# Antibody design against a Gallibacterium anatis integrase DNA-binding domain-containing protein

Target sequence: MAKFIKPLTETRIKLLKPKQTPYSDGNNLYLHVYNANKKTFLFWYTDPISKKRLKRKIGEHPDLSLEEARETTRRYNKLISKGLDPFQYLADQAKEEEKQKITLYEFAQIWKDTKIGIVDKIVAKTGGNP

Starting Fv, with VH and VL each numbered sequentially: VH: EVQLVESGGGLVQPGKSLKLSCEASGFTFSDKWMHWVRQAPGRGLESVAYINLDSDSIKYADAVKGRFTVSRDNAKNLLFLQMNILKSEDTAMYYCARNDDGFDYWGQGTMVTVSS VL: DIQMTQSPSSLPASLGDRVTINCQASQDVGEALNWYQQKPGKAPKLLIYYADNLADGVPSRFSGSGSGRDSSFTISSLESEDIGSYYCQQSEDNLWTFGPGTKLEIK

Computed backbone of the complex, before any changes:
């Protein structure tokens, strides 16, 4: 990336013209303006494992605000600094959270069935809780 | 497979008009910015015009501004270049190119010769 | 409009040589710089985009670098198939303008 970057603002975003390449906000955050009604936040980064440049969509403006996009980017860059792929990491985290929801649902059904339940059934290995 | 095929070139006299076509296949044409690039014999590459997905962003090189018009028909996967008031300086091979992180696919070109 | 220059305009080289071509923009383009190869009688082929990204299917002996006004393109070990003309292109603003080209010839 160029060393000098003029950061975006919500006011500037409203005025941006369609452009063949994304506008940079710095810190691997970009906004691709396709037309007045389609503006896509992108994370464009060097993969810490493969060393290739990768682009991933973060969300659409204005549904995702500039500050929300920046917050997401800060989290991704922190993971990258640790040598982690942020998209694989978040996918793994989401699977673990869904597994814990299923476990809580199962526990609630056992409790309901016993009415005063001491729960004797095996609970999925969660280490305790979400 | 991505293909771009230009047509419509030929020999014309100065002051006359030609319309070039570029037929696209193997990709979603309506999702890509498209370009015309020309190359005079023995010379370098010169960008002529671009047009975005829905034709609301268009730009021309100064040398052709007011004389050339780029357009597209997304339903038919066609890119056009209407060339009016042709000059000898417009003599070149004309390429259409797809823009996807650079001009990643080009047609074979169609030759336009403007000579009396 | 952003004007582009290239040096050298012609470059004779031997097989196996390390070859470097330079490109300069009339204003700061950051890393918005592409490189193309054109073999005689053929359409151009994209080699490098956004200063240092290798296009799909391009051999790893090709590389690019640069930021601001200056960029360069390198072939680490010249092969006979690399004969042709090489063009830089700014991709920062408006109509994406090309450099004048460098003709690479094998001695």

Every structure and outcome here is a computed prediction, not a laboratory measurement.

## The VL loops

Problem: What happens with VL S91A+W96I, both in CDR-L3?

Solution: The pair is predicted to improve binding and becomes the baseline. VL W96 rests against target Q20 and T21, whereas isoleucine only grazes Q20. VL position 91 skims target T21 either way. VL E31 gains a salt bridge to target R53, and VL N94 gains hydrogen bonds to the target backbone at P18 and Q20. Smaller side chains may let the loop settle closer.

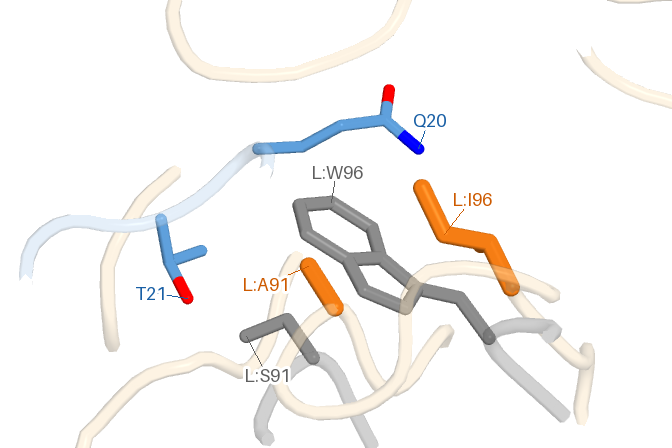
VL S91A+W96I near target Q20 and T21, with old side chains gray, new ones orange and target residues blue. Throughout, dashed lines are the polar contacts of just the one model drawn; the discussion ignores those that don't recur across predictions.

Problem: How does VL G30Q+E92K, in CDR-L1 and CDR-L3, compare?

Solution: It is expected to hurt binding. Reversing the charge at VL 92 removes a salt bridge and a backbone hydrogen bond to target K19, and lysine probably suits this positive neighbour poorly. VL Q30 loses glycine's faint contact with target K3, and the bridge from VL E31 to target R53 disappears.

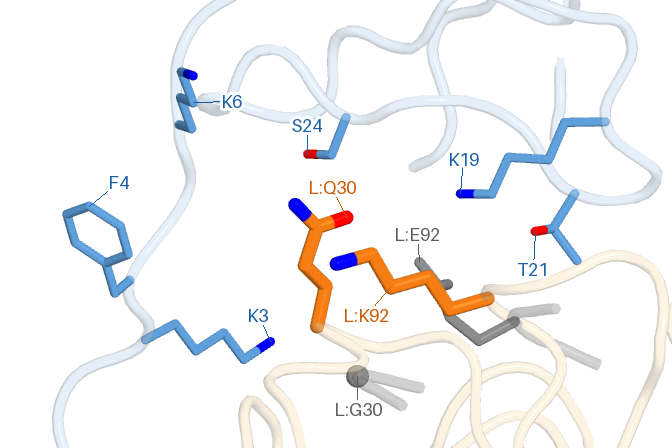
VL G30Q+E92K with target K3, K19 and T21.

Problem: What about VL D52W+A91H, in CDR-L2 and CDR-L3?

Solution: These changes are predicted to impair binding. VL W52 lies against target R53, which aspartate hardly reached, and VL H91 turns a glancing contact with target T21 into hydrogen bonds. These gains do not explain the outcome, though losing a negative charge near arginine may matter.

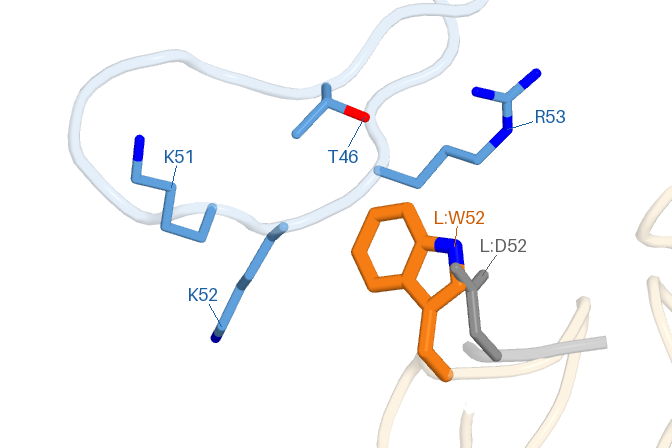
VL D52W beside target R53.

Problem: What follows from VH D56Y plus VL Y50W, in CDR-H2 and CDR-L2?

Solution: Predicted binding is about the same, so the baseline stays. Tryptophan at VL 50 covers target T21 and W44 as tyrosine does, suggesting either ring fits. VH Y56 gives up only marginal contacts with target P18 and N35.

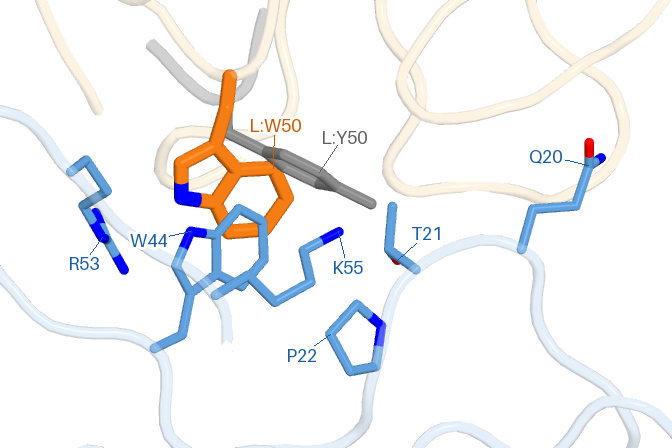
VL Y50W with target T21 and W44.

## Around the target's P18–T21 loop

Problem: How does the design fare with VH W33L plus VL I96H, in CDR-H1 and CDR-L3?

Solution: The pair is expected to hurt binding badly, and no reliable complex emerges. In the baseline, VH W33 spans target P18, K19 and Q20, while VL I96 brushes Q20. Leucine probably cannot replace that broad ring, although the histidine may also contribute.

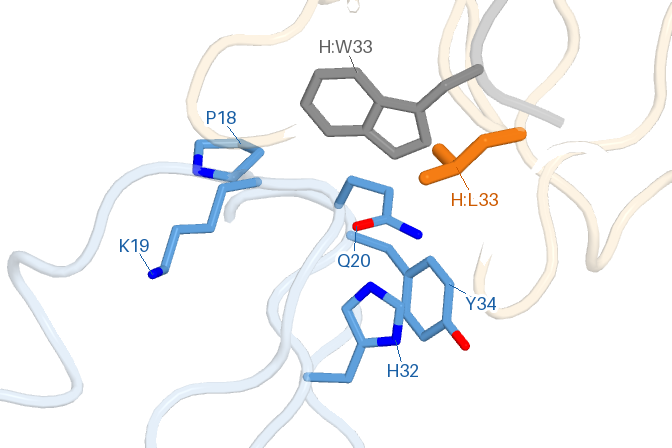
VH W33L with target P18, K19 and Q20.

Problem: What is the effect of VH N52V plus VL G30K, in CDR-H2 and CDR-L1?

Solution: The predicted effect is to impair binding. VH V52 keeps a faint contact with target Y34 but loses P18, and VH D54 loses its hydrogen bond to target N35. VL K30 no longer reaches target K3, and the bridge from VL E31 to target R53 breaks. Both replacements of VL G30 coincide with that break, so glycine may help position its neighbour.

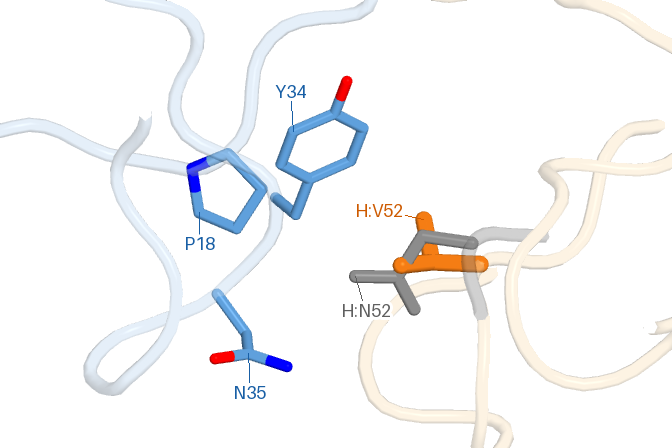
VH N52V near target P18, Y34 and N35.

Problem: How does VL Y50F+N94Y, in CDR-L2 and CDR-L3, perform?

Solution: It is expected to hurt binding. VL F50 keeps target T21 and W44 and adds Y30. VL Y94 lies along target K17, P18 and K19 but gives up asparagine's side-chain hydrogen bonds to the P18 and Q20 backbone. VL E31 also loses target R53. Extra packing apparently cannot repay these polar losses.

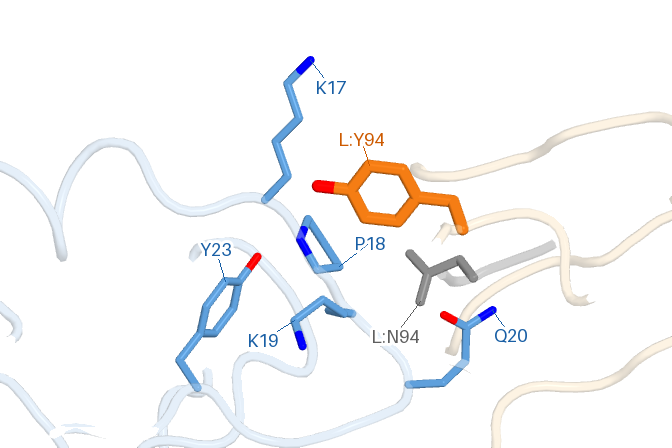
VL N94Y along target K17 to Q20.

Problem: And VL E31M+N94F, in CDR-L1 and CDR-L3?

Solution: This pair is predicted to impair binding. Uncharged VL M31 trades the salt bridge with target R53 for packing against K3. VL F94 covers target K17 to K19, but its ring cannot make asparagine's hydrogen bonds. VH H35 also loses its bond to target Q20, and a new one from VH N52 to the target Y34 backbone seems not to compensate.

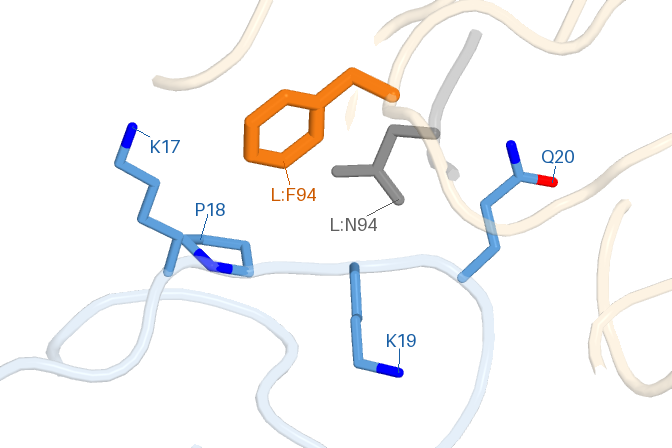
VL N94F along target K17 to Q20.

Problem: What comes of VH W33M plus VL E31T, in CDR-H1 and CDR-L1?

Solution: They are predicted to impair binding severely, leaving no trustworthy placement on the target. The trial removes both the ring over target P18 to Q20 and the charge paired with target R53. Flexible methionine is probably a poor substitute for tryptophan's flat surface.

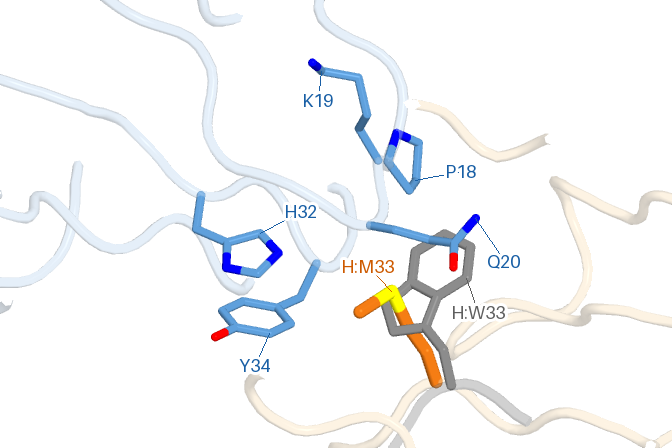
VH W33M with target P18, K19 and Q20.

Problem: Where does VL N53L+N94R, in CDR-L2 and CDR-L3, leave the design?

Solution: It is expected to hurt binding. VL L53 keeps target R53 and adds W44, but VL R94 retains only its main-chain bond to target Q20. VH H35 and VH N99 both lose their hydrogen bonds to that glutamine. All three replacements of VL N94 forfeit its side-chain bonds, suggesting that a short amide fits here.

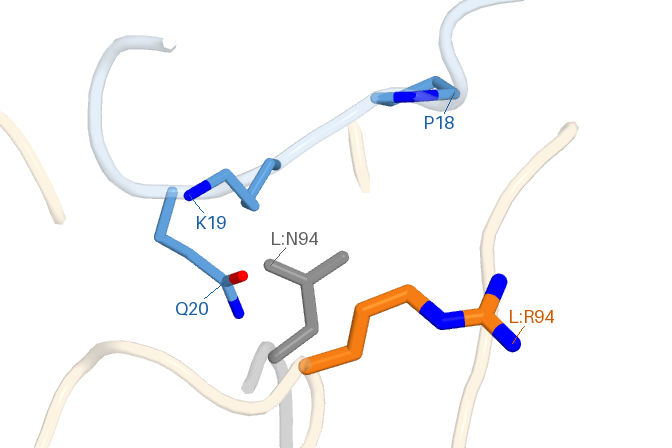
VL N94R with target P18, K19 and Q20.

## CDR-H2 and the surrounding loops

Problem: What happens with VH L53D+N99S, in CDR-H2 and CDR-H3?

Solution: The pair is expected to help binding and becomes the baseline. VH 53 moves from packing on target Y34 to touching and hydrogen bonding with N35, whose amide suits a polar partner. VH D54 loses its own bond to N35. VH S99 preserves the bond to target Q20. VH W33 now reaches target Y34, and both it and VH N52 bond to that residue's backbone, plausibly anchoring the strand.

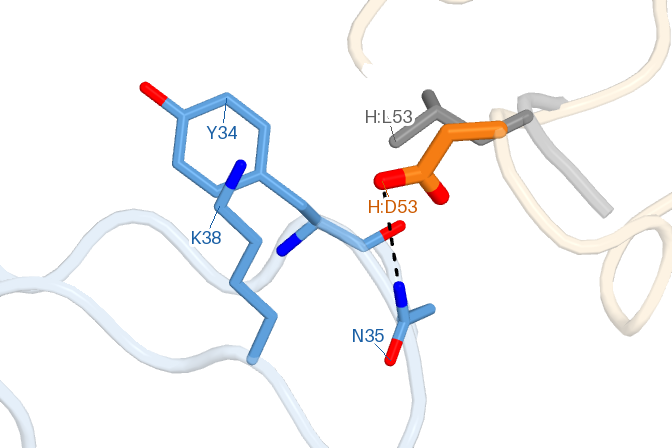
VH L53D with target Y34, N35 and K38.

Problem: How does VH W33I plus VL A32Y, in CDR-H1 and CDR-L1, compare?

Solution: It is predicted to impair binding. VH I33 touches only target Q20, losing P18, K19 and Y34, and cannot donate tryptophan's hydrogen bond. VL Y32 expands a slight contact with target T21 to cover P22 and W44 too, apparently without making up the difference.

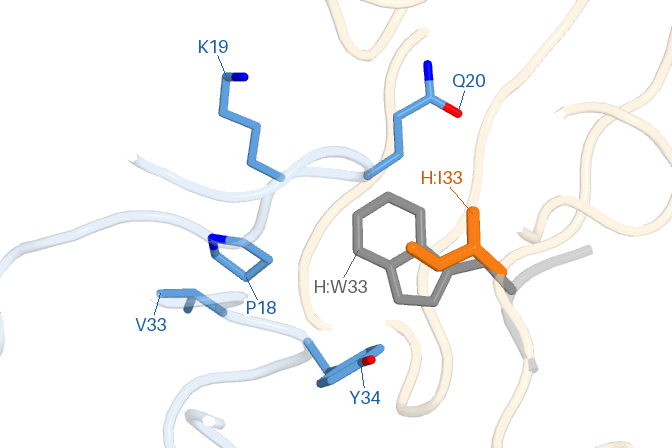
VH W33I with target P18, K19, Q20 and Y34.

Problem: What about VH D53L plus VL N53S, in CDR-H2 and CDR-L2?

Solution: These changes are expected to hurt binding. VH L53 returns to target Y34 and gives up N35, while VH W33 loses Y34 and VH D31 loses a salt bridge to target K38. VL S53 scarcely reaches target R53, which asparagine lay against. This fits a preference for aspartate at VH 53, without isolating it.

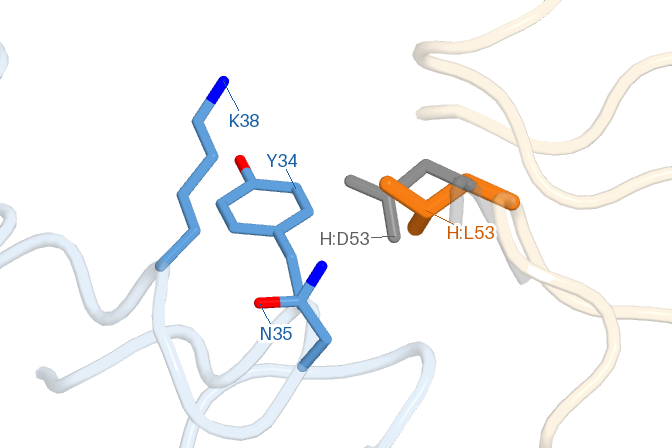
VH D53L with target Y34, N35 and K38.

Problem: What is the result of VH S57V plus VL D93Y, in CDR-H2 and CDR-L3?

Solution: The pair is predicted to impair binding sharply. VH 57 still meets target P18, but VL Y93 loses aspartate's main-chain bond to target Q20. VH contacts with target Y34, N35 and K38 are lost as VL gains others with K3, Y30 and W44. The added bulk may tip the Fv away from the Y34 strand.

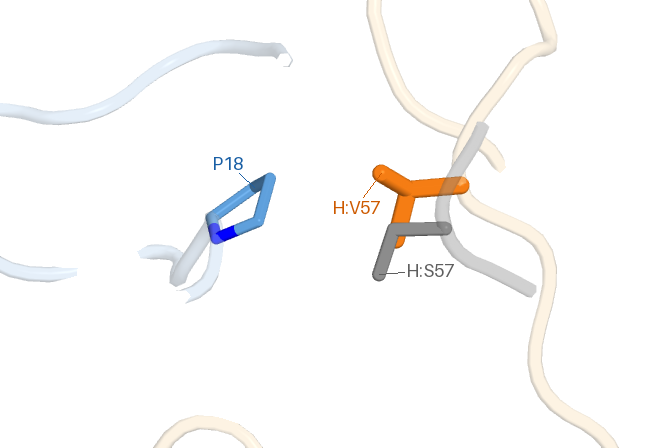
VH S57V beside target P18.

Problem: How does VH S57Q+S99N, in CDR-H2 and CDR-H3, fare?

Solution: It is expected to hurt binding greatly. VH 57 still touches target P18 and VH 99 still bonds to target Q20, but the Fv shifts. VH W33 loses target P18 and K19, and VH D31 loses target K38. Earlier baselines accommodate VH N99, so crowding at VH 57 is a plausible but unproven cause.

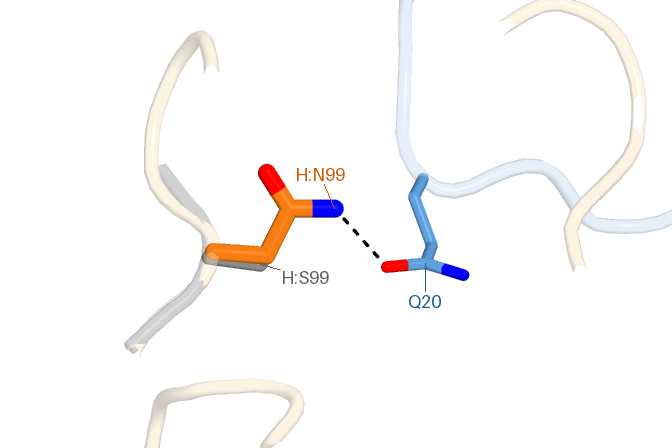
VH S99N near target Q20, with the old binder laid onto the new pose.

Problem: What follows from VH D54S plus VL N53P, in CDR-H2 and CDR-L2?

Solution: The pair is predicted to improve binding and becomes the baseline. VH 54 still rests on target N35 and VL 53 on target R53, while VL Y50 adds packing against R53. Proline may steady CDR-L2, and serine may ease repulsion among the aspartates of CDR-H2.

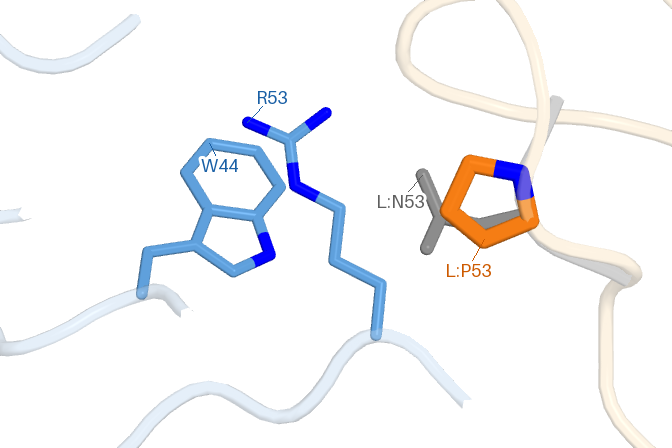
VL N53P with target W44 and R53.

## What this target wants

The best design carries VH L53D+D54S+N99S and VL N53P+S91A+W96I. It is predicted to improve binding greatly over the start, with moderate confidence in the modelled interface.

Final sequence: VH: EVQLVESGGGLVQPGKSLKLSCEASGFTFSDKWMHWVRQAPGRGLESVAYINDSSDSIKYADAVKGRFTVSRDNAKNLLFLQMNILKSEDTAMYYCARSDDGFDYWGQGTMVTVSS VL: DIQMTQSPSSLPASLGDRVTINCQASQDVGEALNWYQQKPGKAPKLLIYYADPLADGVPSRFSGSGSGRDSSFTISSLESEDIGSYYCQQAEDNLITFGPGTKLEIK

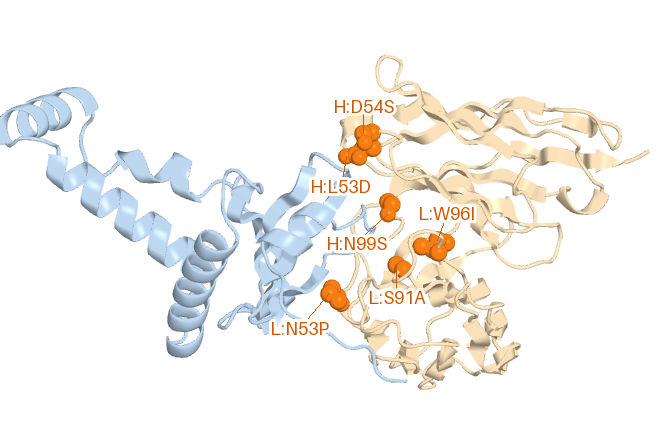
The whole final complex, with the target pale blue, the binder pale orange and side chains that differ from the start as orange spheres.

The predictions favor tryptophan at VH 33, spanning target P18 to Q20 and Y34, with hydrogen-bonding partners around that loop: VH H35 and VH S99 for Q20, and VL N94 for the backbone. The target's Y34–A36 stretch suits small polar residues, namely VH N52, D53, S54 and D56. Acidic VL E31, VL E92 and VH D101 pair with target R53, K19 and K55, respectively. An aromatic ring at VL 50 covers target T21 and W44, with VL P53 against target R53.

The predictions disfavor aliphatic replacements for VH W33, removing those VL charges, and larger residues at VH 57 or VL 30, 91 and 94. Because changes come in pairs, each preference is an inference, but extra packing repeatedly fails to offset lost hydrogen bonds and salt bridges.